Student: The target is a bacterial pyridoxamine 5'-phosphate oxidase N-terminal domain-containing protein: MGLRLSPDEAWHALETAHTGILTTLTADGRPITLPVWYIVADRTIGLQTPPGAKKLARVRRDPRASFLIESGELWAELRAVHLSGTVTEVTDPAEADRIAAAFEQKYAAFRTPAADLPPATRNHYATMAYLRFVPEDRMLTWDNRRITGPR

The starting design is a 91-residue minibinder: SSRLLAMFNANSGGDMDDDMLEFLVEEALFRGRKKGFKKEAKELKKAWKDYLEAKAKAKKAGKKTTKEAKERKKALMQKLKELLQKLADSN

How does it sit on the target?

Tutor: It has no reliable placement, so we cannot assign contacts. Every structure and binding effect here comes from computation, not experiment. Each variant is made from the best binder so far, the incumbent, and compared with it.

Student: What is the expected binding outcome of K45L?

Tutor: Probably diminished binding. A charged lysine in helix 3 becomes hydrophobic, but without a trustworthy pose the cause is unclear.

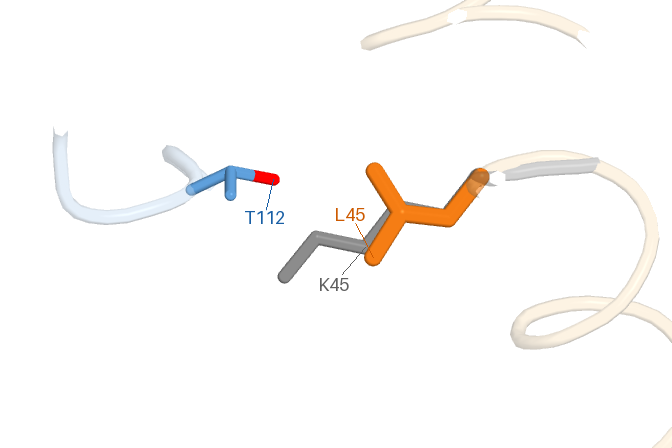
K45L near target T112, with the old binder laid onto the new pose (old side chain gray, new orange, target residues blue). The close-ups each come from a single predicted structure, whose polar contacts are dashed; the text counts only contacts that most of the models share.

Student: Would a variant with E27N and E53Q lose grip on the target?

Tutor: Yes, its predicted grip loosens. Helices 2 and 3 each trade an acid for a neutral amide, and no dependable contacts explain the loss.

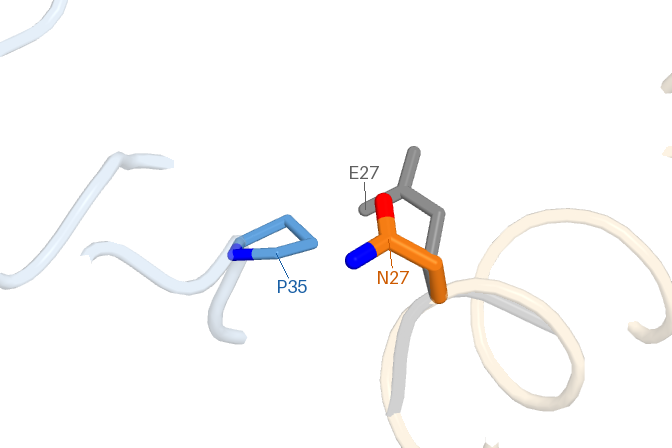
E27N near target P35, with the old binder laid onto the new pose.

Student: Does A56T leave binding unchanged?

Tutor: No, computed binding goes down. Threonine generally suits helices less than alanine does, which might matter in helix 3, but the placement remains uncertain.

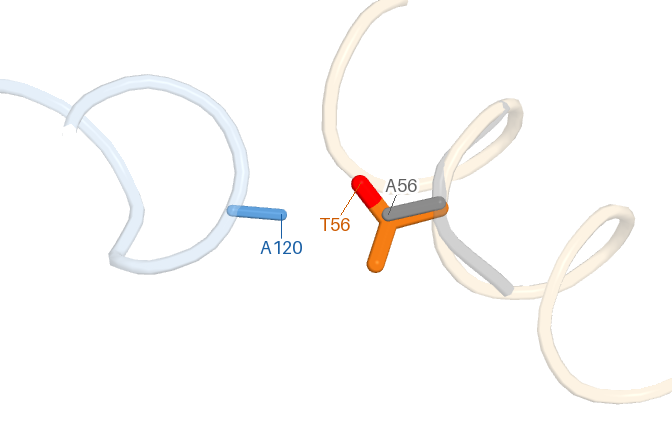
A56T near target A120, with the old binder laid onto the new pose.

Student: How would F23Y with W48I change the interaction?

Tutor: They are predicted to weaken it. Helix 2 gains a hydroxyl and helix 3 loses a large ring, and neither can be singled out.

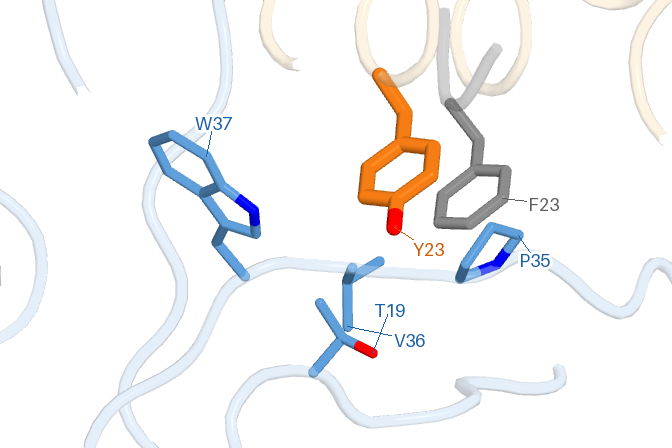
F23Y beside target T19, P35, V36 and W37.

Student: Is the variant with E27V and F30L a tighter or looser binder than the incumbent?

Tutor: Looser, by prediction. Helix 2 loses a charge and an aromatic ring, still with no settled pose to interpret.

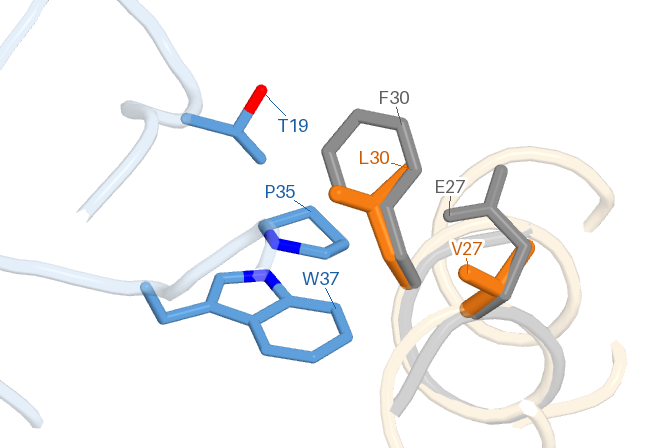
F30L and E27V near target T19, P35 and W37, with the old binder laid onto the new pose.

Student: What should we expect from F23Y with E53A?

Tutor: Expected binding is about the same. The added hydroxyl in helix 2 and the lost acid in helix 3 may be neutral or may cancel. The placement stays unresolved.

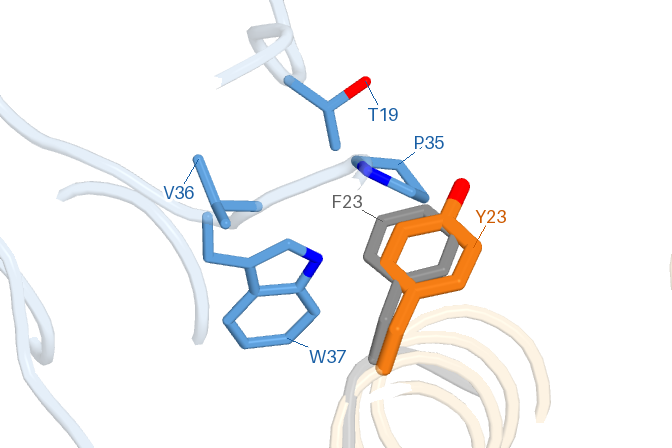
F23Y with target T19, P35, V36 and W37.

Student: Would D19F with E27N cost the binder grip?

Tutor: Yes, the modelled grip loosens. Helix 2 gives up two acids, though no reliable contacts show why that hurts. The start remains the incumbent.

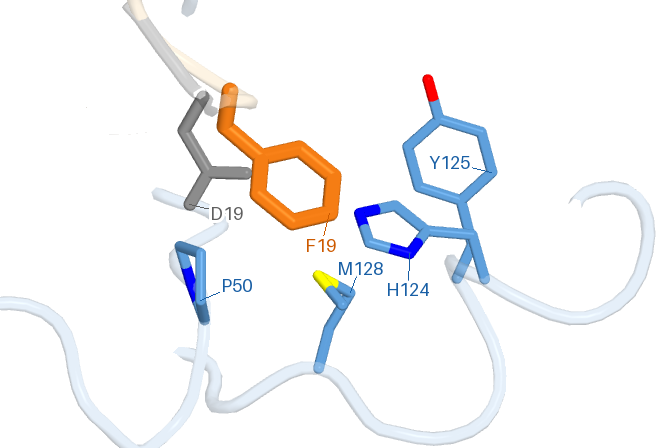
D19F near target P50, H124 and Y125, with the old binder laid onto the new pose.

Student: Do F23Y and E26N leave binding unchanged?

Tutor: No, predicted binding goes up, and a credible pose appears. On helix 2, Y23 rests against target T19 and P35, and N26 against target W37. A neutral amide may suit that ring better than an acid does. F23Y brings no gain in its other pairings, which hints at E26N, but neither is tested alone. Both carry forward.

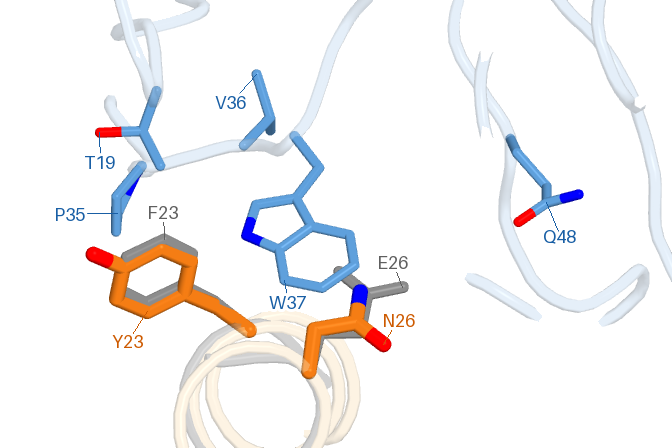
F23Y and E26N among target T19, P35, V36, W37 and Q48.

Student: How would D19F with N26Y alter the interaction?

Tutor: They would greatly weaken it, by prediction, and the pose becomes unreliable again. In the incumbent, D19 forms salt bridges with target K55 and R58, hydrogen-bonds to the K55 backbone and touches target L34. Phenylalanine cannot replace those polar contacts, and tyrosine may crowd target W37 where N26 fits. Either could be responsible.

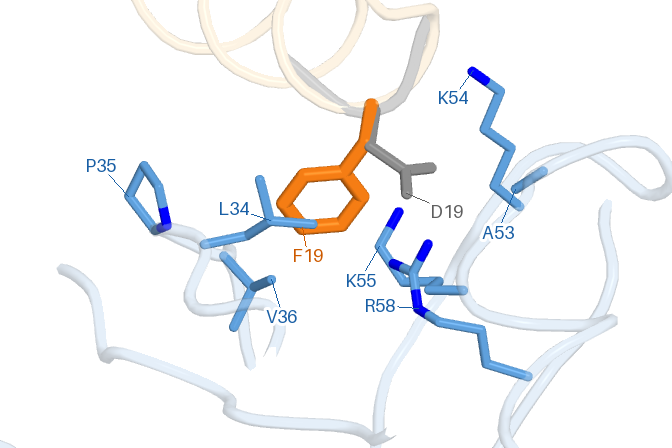
D19F near target L34, K55 and R58, with the variant laid onto the earlier design's pose.

Student: Do E22D and K49D make a tighter or looser binder?

Tutor: Far tighter, as modelled. In helix 2, E22 contacts target T49 and P50 and pairs with target K55, whereas the shorter D22 hydrogen-bonds to target H124 and Y125. In helix 3, K49 only grazes target N123, whereas D49 lies against target P118 and hydrogen-bonds to T121. Short acids seem to suit the donors along this target helix. However, the whole pose shifts, and binder D17 and D19 lose some contacts, so credit cannot be divided. This becomes the incumbent.

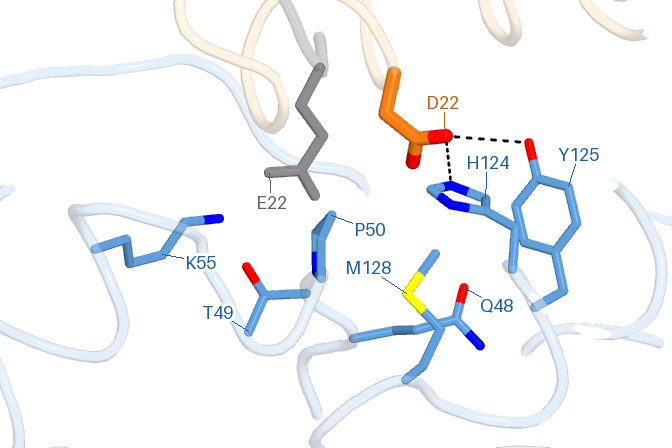
E22D among target T49, P50, K55, H124 and Y125.

Student: What is the expected outcome of E27G?

Tutor: Diminished binding is expected. E27 in helix 2 hydrogen-bonds to target H18 and W37, while glycine makes no lasting contact. Binder F30 also loses touch with target W37. The missing bonds probably matter, and glycine may also destabilize the helix. E27 stays.

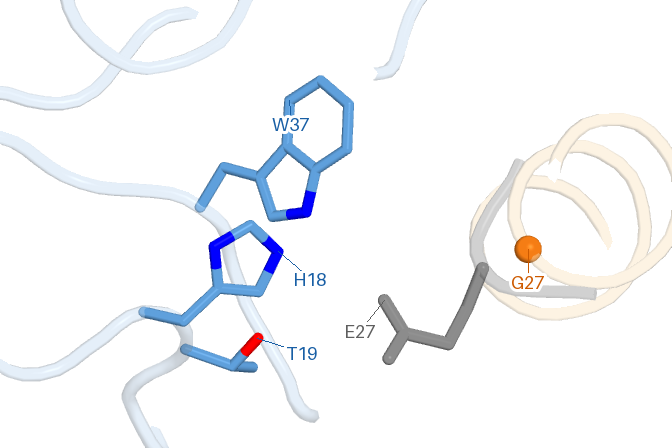
E27G beside target H18, T19 and W37.

Student: If K45L were made on this incumbent, would it lose grip?

Tutor: No, its predicted grip tightens, and the mutation is kept. K45 only brushes target L117 and T121, while leucine settles against target P118, plausibly a better match for that nonpolar ring. Binder D17 gains a salt bridge to target R58 and D19 regains its bond to the target K55 backbone, though some packing elsewhere is lost. The same mutation hurts the starting design, so its benefit seems to depend on helix 3 already being in position.

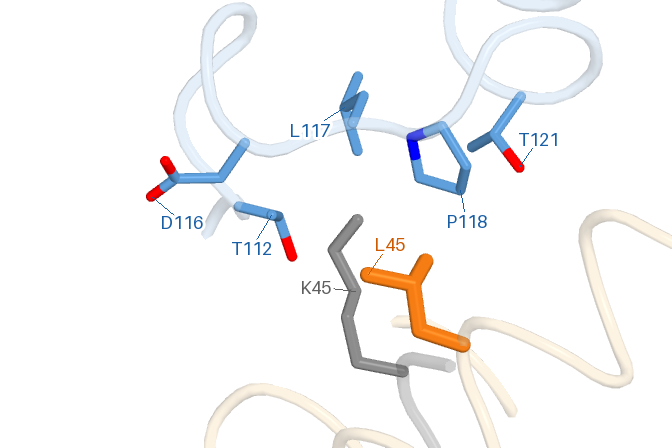
K45L beside target L117, P118 and T121.

Student: Does binding stay the same with R33K and L45F?

Tutor: No, computed binding drops sharply. In helix 2, lysine keeps R33's hydrogen bond to target T112, but loses the packing there and the bond to the target R111 backbone. F45 touches target T112 and L117 as well as P118, while binder D17 loses its salt bridge. Arginine's branched tip may be needed, or the ring may be too bulky despite its added contacts.

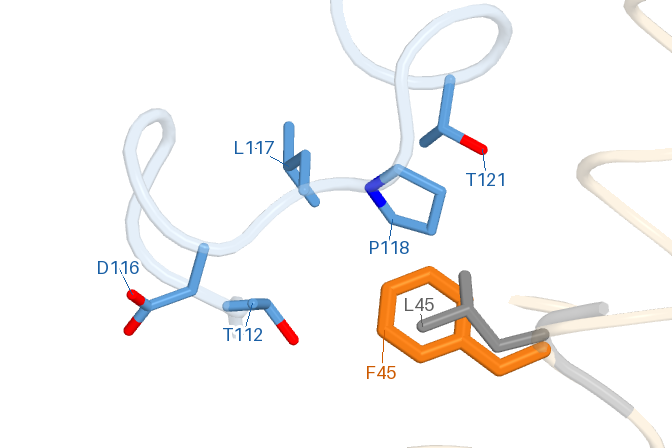
L45F beside target T112, L117 and P118.

Student: What would D22I with F30Y do to the interaction?

Tutor: They are predicted to weaken it greatly. Isoleucine touches target P50 but cannot make D22's hydrogen bonds to target H124 and Y125, and binder W48 also loses its bond to Y125. Further along helix 2, either ring at position 30 lies against target A109 and F110. That casts suspicion on D22I without isolating it.

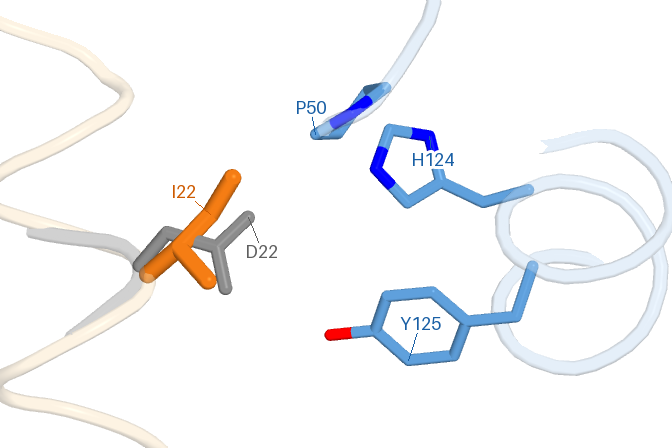
D22I near target P50, H124 and Y125.

Student: Relative to the incumbent, is the variant with R3K and Y23L tighter or looser?

Tutor: Looser, in the prediction. In helix 1, lysine preserves R3's salt bridge with target E70. L23 still meets target P35 and W37 and adds V36, but loses tyrosine's packing and hydrogen bond with target T19. That loss is the likelier cause, although the mutations come together.

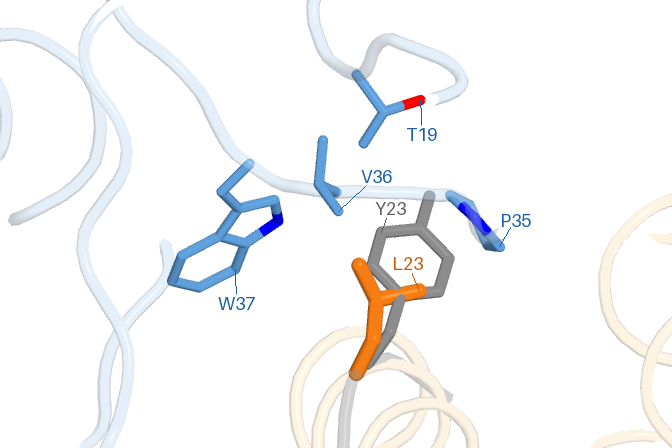
Y23L beside target T19, P35, V36 and W37.

Student: Which design ranks best overall?

Tutor: The one carrying E22D, F23Y, E26N, K45L and K49D. It has a confidently modelled interface and far better predicted binding than the start: SSRLLAMFNANSGGDMDDDMLDYLVNEALFRGRKKGFKKEAKELLKAWDDYLEAKAKAKKAGKKTTKEAKERKKALMQKLKELLQKLADSN

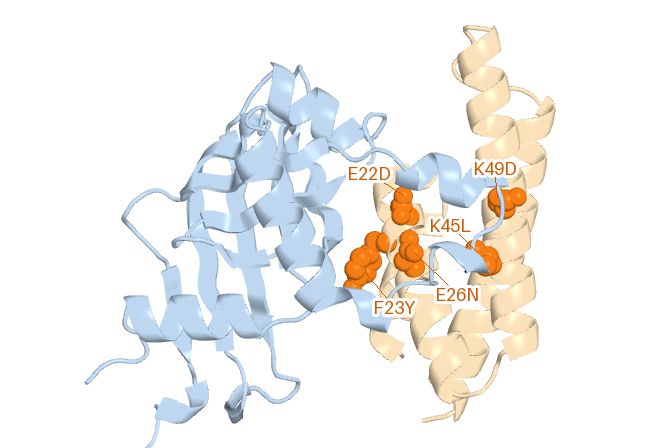
The final complex, with the target pale blue, the binder pale orange and side chains that differ from the start as orange spheres.

Student: So what does this target want from a binder?

Tutor: The predictions favor an interface centered on helix 2. Its acids each have partners: D19 at target K55, D22 at target H124 and Y125, and E27 at target H18 and W37. Y23 offers a ring to target P35 and W37 and a hydrogen bond to T19. The small amide N26 meets target W37 and Y125, F30 covers target A109 and F110, and R33 reaches target R111 and T112.

On helix 3, they favor leucine at 45 against target P118, tryptophan at 48 bonding to target Y125, and aspartate at 49 bonding to target T121. Binder M20 and L52 add nonpolar packing, while R3 and D17 pair with target E70 and R58.

They disfavor glycine at 27. With less certainty, because those mutations come in pairs, they also disfavor hydrophobic replacements for D19 or D22, large rings at 26 or 45, leucine at 23 and lysine at 33.